The starting design is a 63-residue helical minibinder set against the glutamate mutase sigma subunit from Alphaproteobacteria. Every structure and binding effect here comes from computation, not measurement.

Target: MVDNAALPRATGAAINKTLITGVIGSDTHIVGNRILSIALENAGFKVIALGALTPAADFIKAAIETAADAILVSSLYGLGELDCRGFREQCIEAGLDDILLYVGGNLVVGKRSWEETERTFLGMGFDRAFPPGTRTDAVIDALNCDFTTRSALVSST

Starting design: SKWRRFFELLEKFQRGEGNRAEKEEFEDLMLSLLREDPRAADYAIPFLQAVDAFEERERRRAQ

Computed backbone of the complex, before any changes:
Amino acid sequence: MVDNAALPRATGAAINKTLITGVIGSDTHIVGNRILSIALENAGFKVIALGALTPAADFIKAAIETAADAILVSSLYGLGELDCRGFREQCIEAGLDDILLYVGGNLVVGKRSWEETERTFLGMGFDRAFPPGTRTDAVIDALNCDFTTRSALVSST
Amino acid sequence: SKWRRFFELLEKFQRGEGNRAEKEEFEDLMLSLLREDPRAADYAIPFLQAVDAFEERERRRAQ
Repeated sequence: MVDNAALPRATGAAINKTLITGVIGSDTHIVGNRILSIALENAGFKVIALGALTPAADFIKAAIETAADAILVSSLYGLGELDCRGFREQCIEAGLDDILLYVGGNLVVGKRSWEETERTFLGMGFDRAFPPGTRTDAVIDALNCDFTTRSALVSST
Repeated sequence: SKWRRFFELLEKFQRGEGNRAEKEEFEDLMLSLLREDPRAADYAIPFLQAVDAFEERERRRAQ
């Protein structure tokens, strides 16, 4: 038996993509974001890791300067909705109208369900939101999927 | 080896033991292993759970 999924990698349309990562706040969130950034590099992505305490403007500036293909935001416990409000609009204002935009971390507030939390972040204009405990290979699989989908849409136009 | 020490610390923190210096060593080992051996990513979740549990215990002790 061949185990082709042993090491997640960028495949197809996702090859050579540049990703911006960053986080605001907690020591726990910064270590998780650093793990994600290394896993993305190991998968073959070019990663620009901004580290902690990164406002939306810094993500967007880095994305412009590097011609990044996606922005992956890690968010503070309980503050994600406030920190992420208006993020897509700022991307649009900067000419990054359709940049792939993910959010993860400790996004759930109080006793809200994950489904309610996910709807909130998608409603803000994120392409995906990831629950706590999401494996890095799941994020890599999502990137492969979304870059493939975008490549197919471009080809059909 | 780094893997041997990593699993020693993982087991220690999973038992509810360990101190702040060992937590910092544990974090450094996780990141170092990820750069050397991408399969280290399979241990990211149990690693983060163990570190979160340590920080929760430290917060309770500080009260």

The binder lays its second and third helices over a hydrophobic stretch of target helix. Binder E27, M30, L31, L34, A44, F47 and L48 cover the patch formed by target V31, G32, I35 and I38. Around it, binder P38 rests against target L7 and N42, and binder I45 against target R135. Binder R35 forms a salt bridge with target E41, and binder D42 with target R135.

All swaps are in the binder, and each mutant is compared with the parent, the best design up to that point.

Q: How does E27R+L31N+P38S compare with the starting design?

A: It ranks far worse, with no reliable binding arrangement predicted. In the parent, binder E27 touches target V31, L31 lies against target R34 and I38, and P38 meets target L7 and N42. A reversed charge, a polar amide on a greasy surface and a lost proline could each contribute.

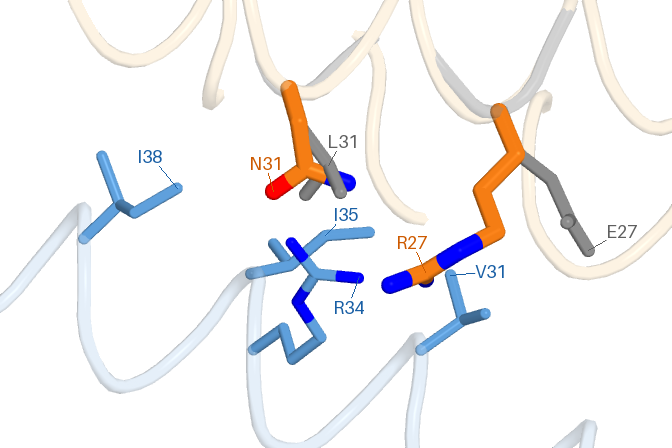
E27R+L31N, overlaid on the parent's pose near target V31, R34, I35 and I38, with old side chains gray, new ones orange and target residues blue. Throughout, dashed lines are the polar contacts of just the one model drawn; only those that persist from model to model count as bonds in the text.

Q: What does L34A+R35L+A41Q do?

A: The predicted effect is strongly negative, and the mutant finds no clear placement. Alanine removes most of the side chain with which binder L34 covers target I35 and I38, and leucine cannot keep binder R35's salt bridge to target E41. Binder A41 only grazes target T136 in the parent. The blame cannot be divided among the swaps.

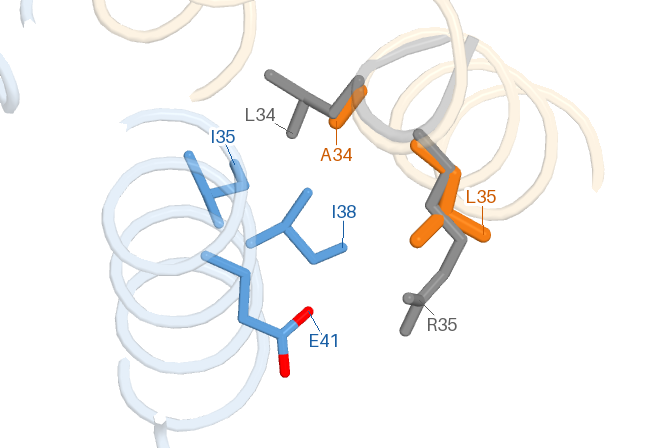
L34A and R35L, overlaid on the parent's pose beside target I35, I38 and E41.

Q: What about L31S alone?

A: It is computed to be highly unfavorable. Leucine on binder helix 2 nestles against target R34 and I38, whereas the serine mutant cannot be docked with confidence. A small polar side chain probably leaves too much of that surface uncovered.

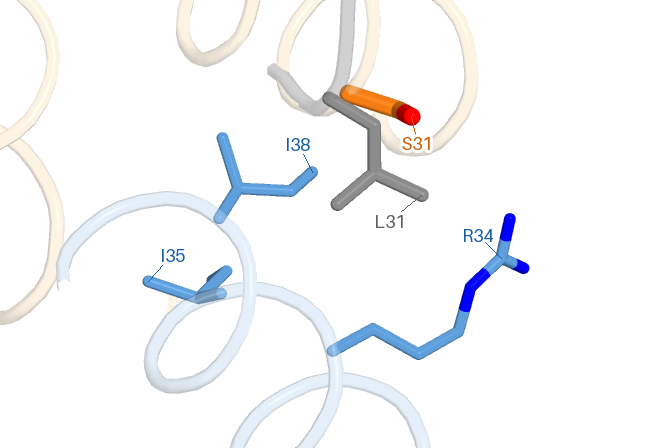
L31S, overlaid on the parent's pose by target R34, I35 and I38.

Q: How does L48Y fare?

A: It underperforms badly in silico, with no dependable pose. L48, on binder helix 3, sits against target V31, G32 and I35. Glycine lets a neighbor come close to the target's backbone, and a tyrosine ring may be too large for that fit.

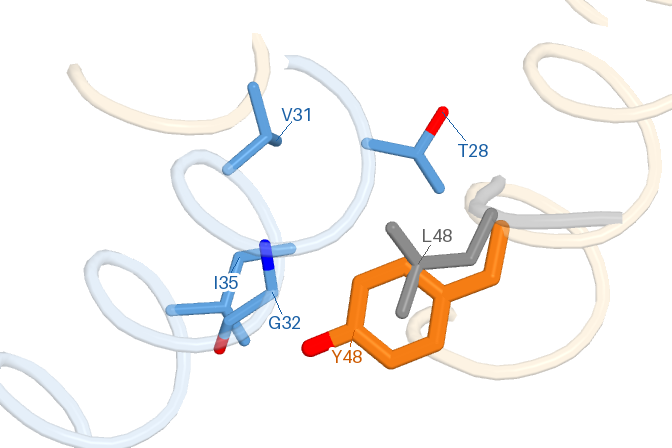
L48Y, overlaid on the parent's pose near target V31, G32 and I35.

Q: What follows from L31V+D42Q+L48V?

A: This mutant ranks much worse, and its position on the target is uncertain. The valines shorten the binder side chains that reach target R34 and I38 (from L31) and target V31, G32 and I35 (from L48). Glutamine also removes the charge that pairs binder D42 with target R135. Any of these could matter.

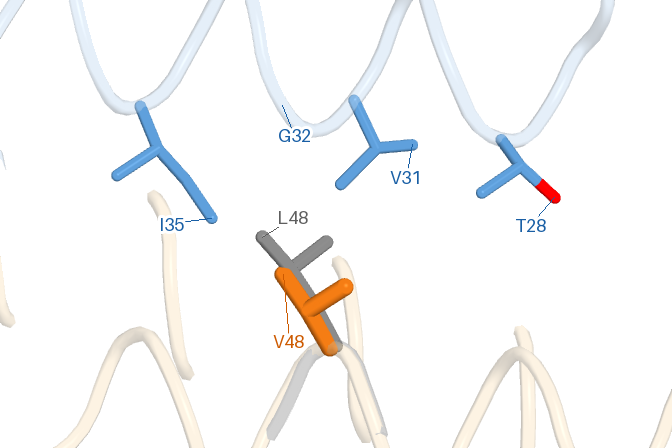
L48V, overlaid on the parent's pose beside target V31, G32 and I35.

Q: What is the effect of I45V?

A: The predicted effect is positive, and this mutant becomes the parent. Isoleucine on binder helix 3 leans on target R135, while valine only brushes target G133 and R135. Binder A44 also eases away from target I35. Lighter contact does not obviously explain a gain, though the smaller side chain may sit more comfortably beside this target loop.

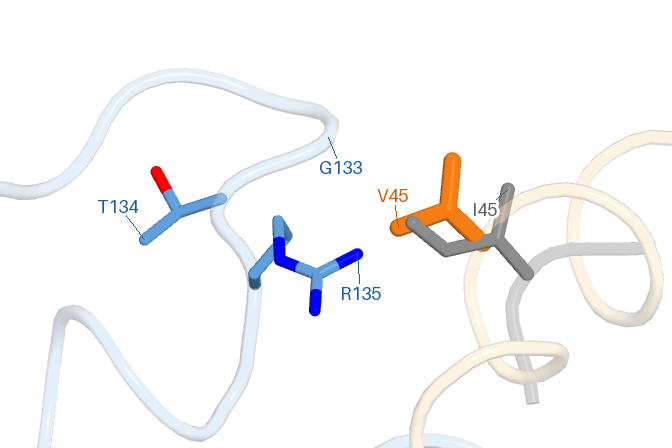
I45V next to target G133, T134 and R135.

Q: Does S32Q change the ranking?

A: It is computed to be about neutral, so the parent stays. Neither serine nor glutamine at this spot on binder helix 2 holds a lasting contact with the target.

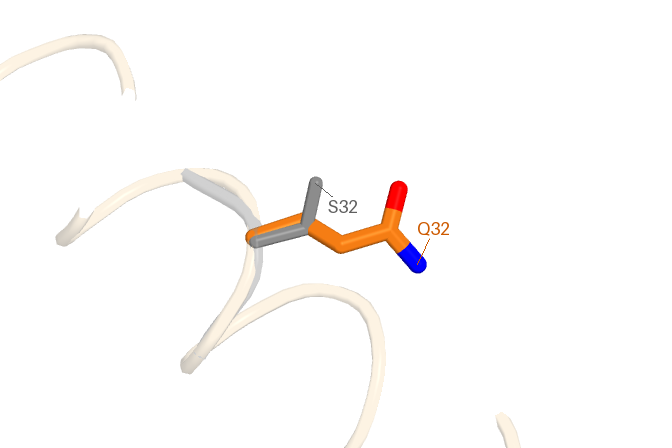
S32Q, with no target residue close enough to be drawn.

Q: How does L34K+A44L+R59Q rank?

A: Far worse, with no trustworthy complex predicted. Lysine brings a charge to where binder L34 covers target I35 and I38, and leucine adds bulk where binder A44 skims target I35. Binder R59 has no steady contact, so the other swaps are the likelier causes, though none is tested alone.

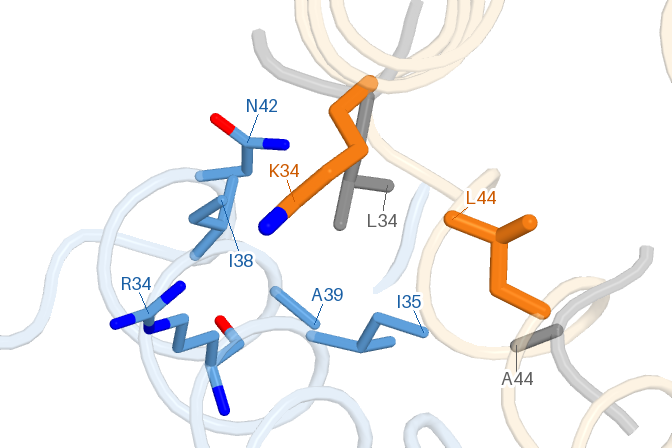
L34K and A44L, overlaid on the parent's pose near target I35, I38 and N42.

Q: What happens with L31F?

A: It underperforms the parent in silico. Phenylalanine touches target V31, R34, I35 and I38, just as leucine does in this parent. Binder R39 even gains a hydrogen bond to the backbone of target D3, and binder L48 a contact with target V31. These contacts do not explain the drop. Considering L31S too, the position seems to need hydrophobic bulk, with leucine's shape preferred.

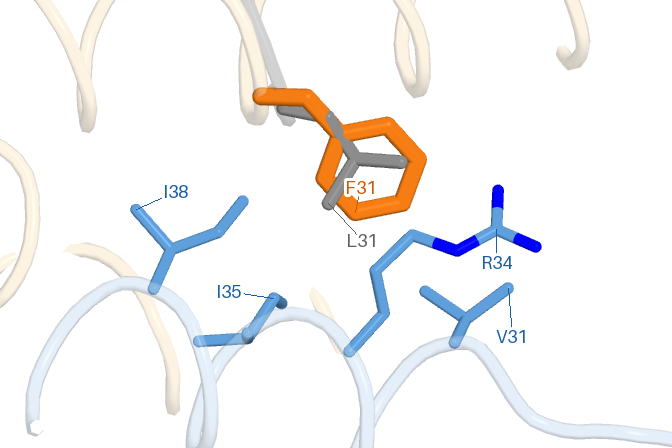
L31F among target V31, R34, I35 and I38.

Q: How does E27F+D42G+F47L perform?

A: The combination is computed to be very unfavorable, and no convincing pose emerges. It alters binder E27's contact with target V31 and binder F47's with target V31 and I35. Glycine removes binder D42's salt bridge to target R135 and may loosen helix 3. The individual effects remain unknown.

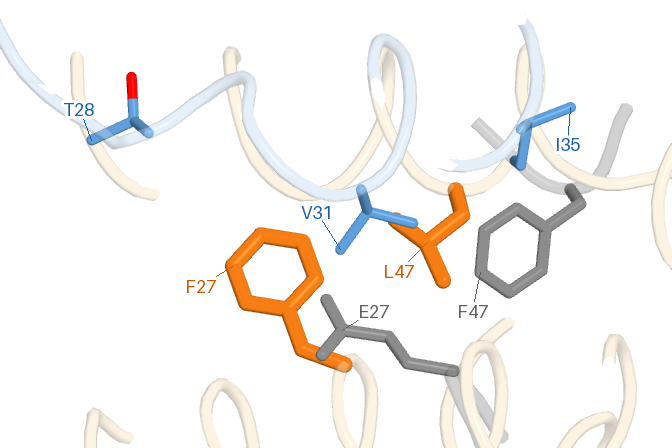
F47L and E27F near target T28, V31 and I35.

Q: And L48F?

A: Its predicted effect is sharply negative. The parent's leucine fits against target G32 and I35, but the phenylalanine mutant has no settled placement. Since this ring lacks tyrosine's hydroxyl, size or shape is the likelier problem in both cases.

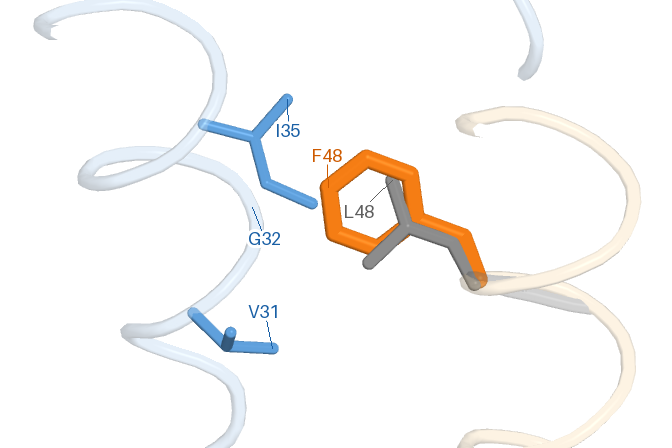
L48F, overlaid on the parent's pose by target V31, G32 and I35.

Q: What does L34Y do?

A: It ranks far below the parent, without a reliable docking arrangement. Binder L34 rests on target I35 and I38 while its backbone hydrogen-bonds to target N42. Tyrosine has the same backbone, but its long, rigid side chain may prevent such a close approach.

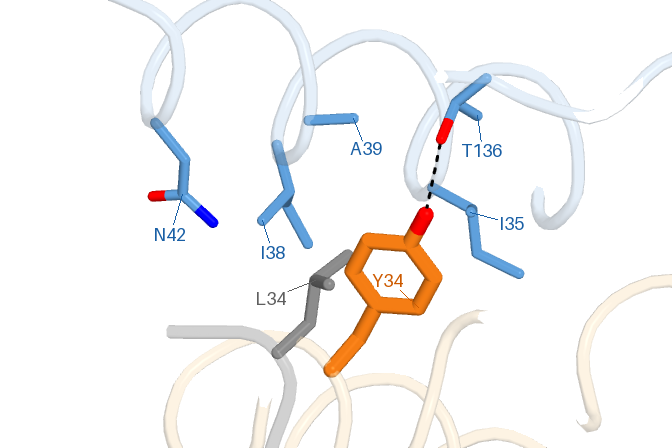
L34Y, overlaid for comparison with leucine near target I35, I38 and N42.

Q: How does P38S fare on its own?

A: It underperforms by a wide margin in silico. Proline, at the start of binder helix 3, fits against target L7 and N42, whereas serine keeps only a glancing touch on L7. The ring probably supplies both nonpolar contact and a fixed backbone shape.

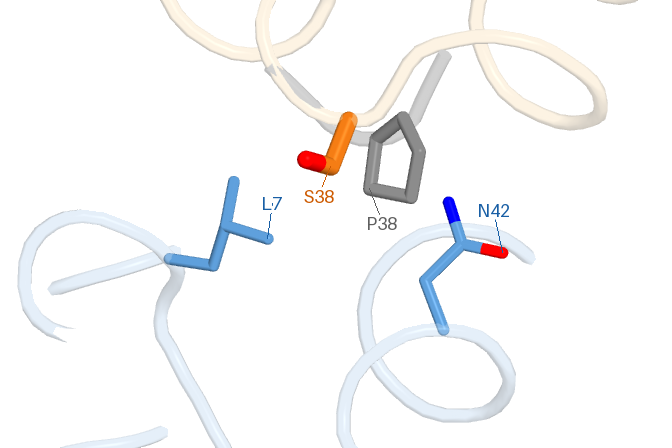
P38S beside target L7 and N42.

Q: What comes of E11P?

A: It is computed to be favorable and joins I45V in the parent. Neither residue, on binder helix 1, makes steady contact with the target, so the interface offers no explanation. Proline usually bends or breaks a helix, and any benefit may arise through the binder's own shape.

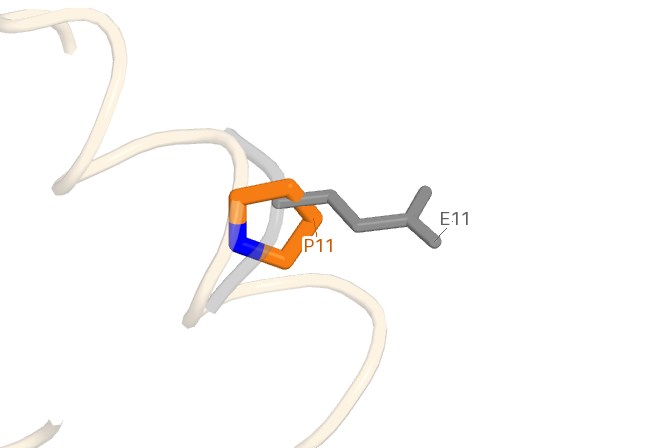
E11P, with no target residue within drawing range.

Q: How does F26L+F47M+V51L compare?

A: It outperforms the parent in silico, and all three swaps are carried forward. Binder F47 presses on target V31 and I35, which methionine touches only lightly, and binder L31 loses its contact with target V31. Binder positions 26 and 51 stay off the target. Repacking within the binder may help, but no single swap can be credited.

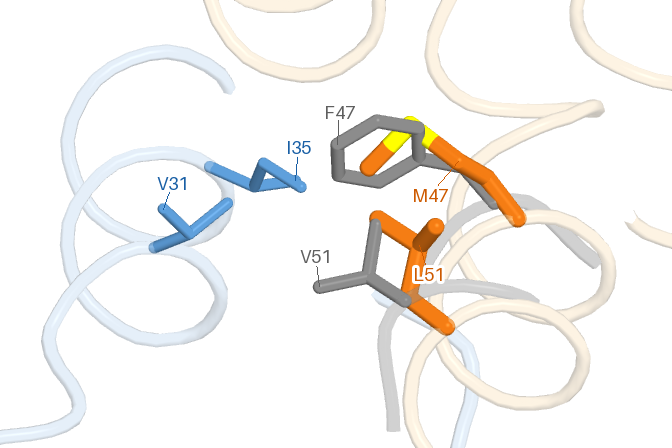
F47M and V51L near target V31 and I35.

Q: What is the effect of R39M?

A: The predicted effect is negative. In the parent, R39 on binder helix 3 lies along target L7, and methionine fails to hold that contact. Arginine may suit this edge because its long stem can touch leucine while its charged tip stays in water.

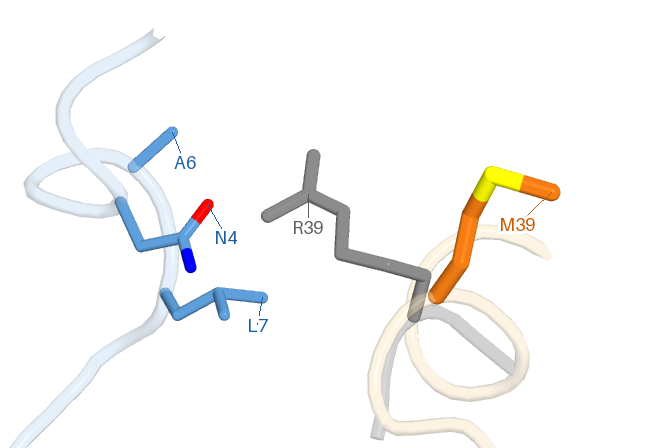
R39M near target N4, A6 and L7.

Q: What happens when V45I restores the original residue?

A: The mutant ranks worse. Both side chains now sit against target G133 and R135, so the contacts do not distinguish them. The result agrees with I45V, however: valine is preferred in both backgrounds, perhaps because space by the loop is limited.

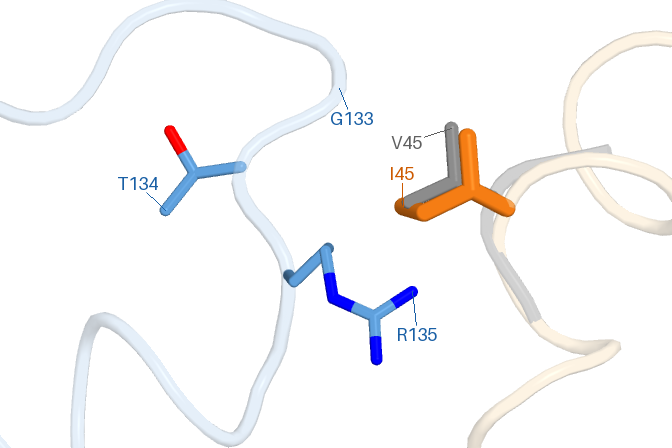
V45I beside target G133, T134 and R135.

Q: How does L48Y fare in the present parent?

A: It is again computed to be highly unfavorable. Leucine's fit against target G32 and I35 gives way to an uncertain pose, suggesting that the neighboring swaps at binder positions 47 and 51 have not made room for a ring.

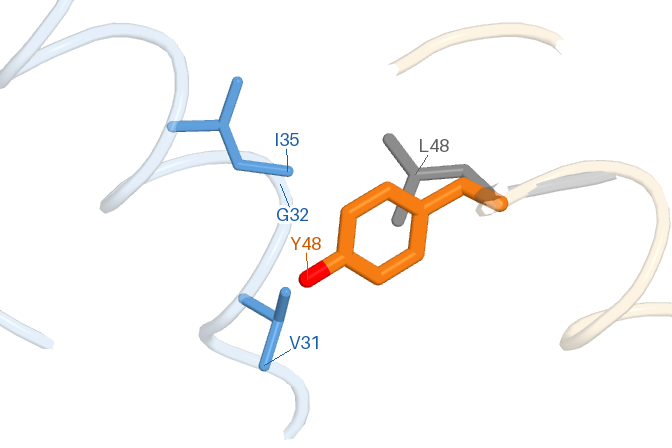
L48Y, overlaid on the parent's pose at target V31, G32 and I35.

Q: What does M47Y do?

A: Its predicted effect is strongly negative. Tyrosine engages target V31 and I35 more firmly than methionine, but binder L31 loses target I35 and binder P38 loses target N42. The ring, or its hydroxyl, may shift the binder enough to trade a local gain for losses elsewhere.

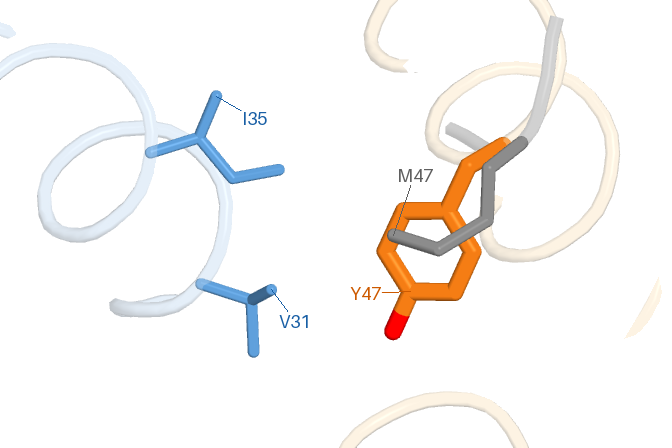
M47Y against target V31 and I35.

The best design carries E11P+F26L+I45V+F47M+V51L. It ranks far better than the start, and its interface is predicted with confidence.

Final design: SKWRRFFELLPKFQRGEGNRAEKEELEDLMLSLLREDPRAADYAVPMLQALDAFEERERRRAQ

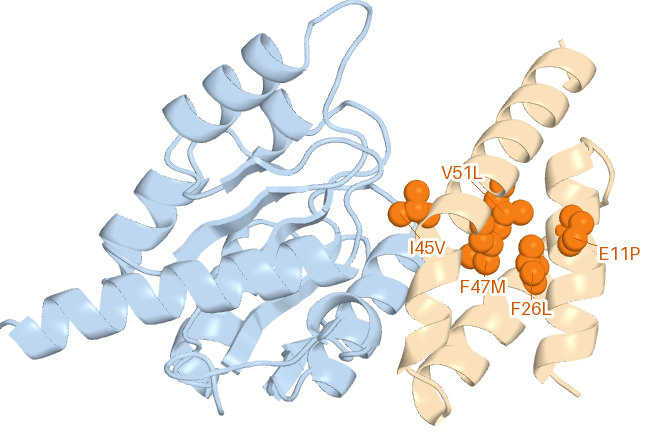
The whole final complex, with the target pale blue, the binder pale orange and the side chains that differ from the start as orange spheres.

The predictions favor a binder that covers target G32, I35 and I38 with medium-sized aliphatic side chains. Leucines at binder positions 31, 34 and 48 carry this center, supported by M30 and a small A44. Aromatic rings are disfavored at all three leucine positions, as is serine at 31.

At the edges, the predictions favor binder P38 against target L7 and N42, binder R39 along target L7, and valine rather than isoleucine at binder position 45, beside target G133 and R135. Methionine is preferred to tyrosine at binder position 47. The best design also keeps binder E27 on target V31 and the salt bridges from binder R35 to target E41 and binder D42 to target R135, although none of these is tested alone. Above all, avoid adding bulk just to make more contact, since the predictions favor a close fit that leaves neighboring contacts intact.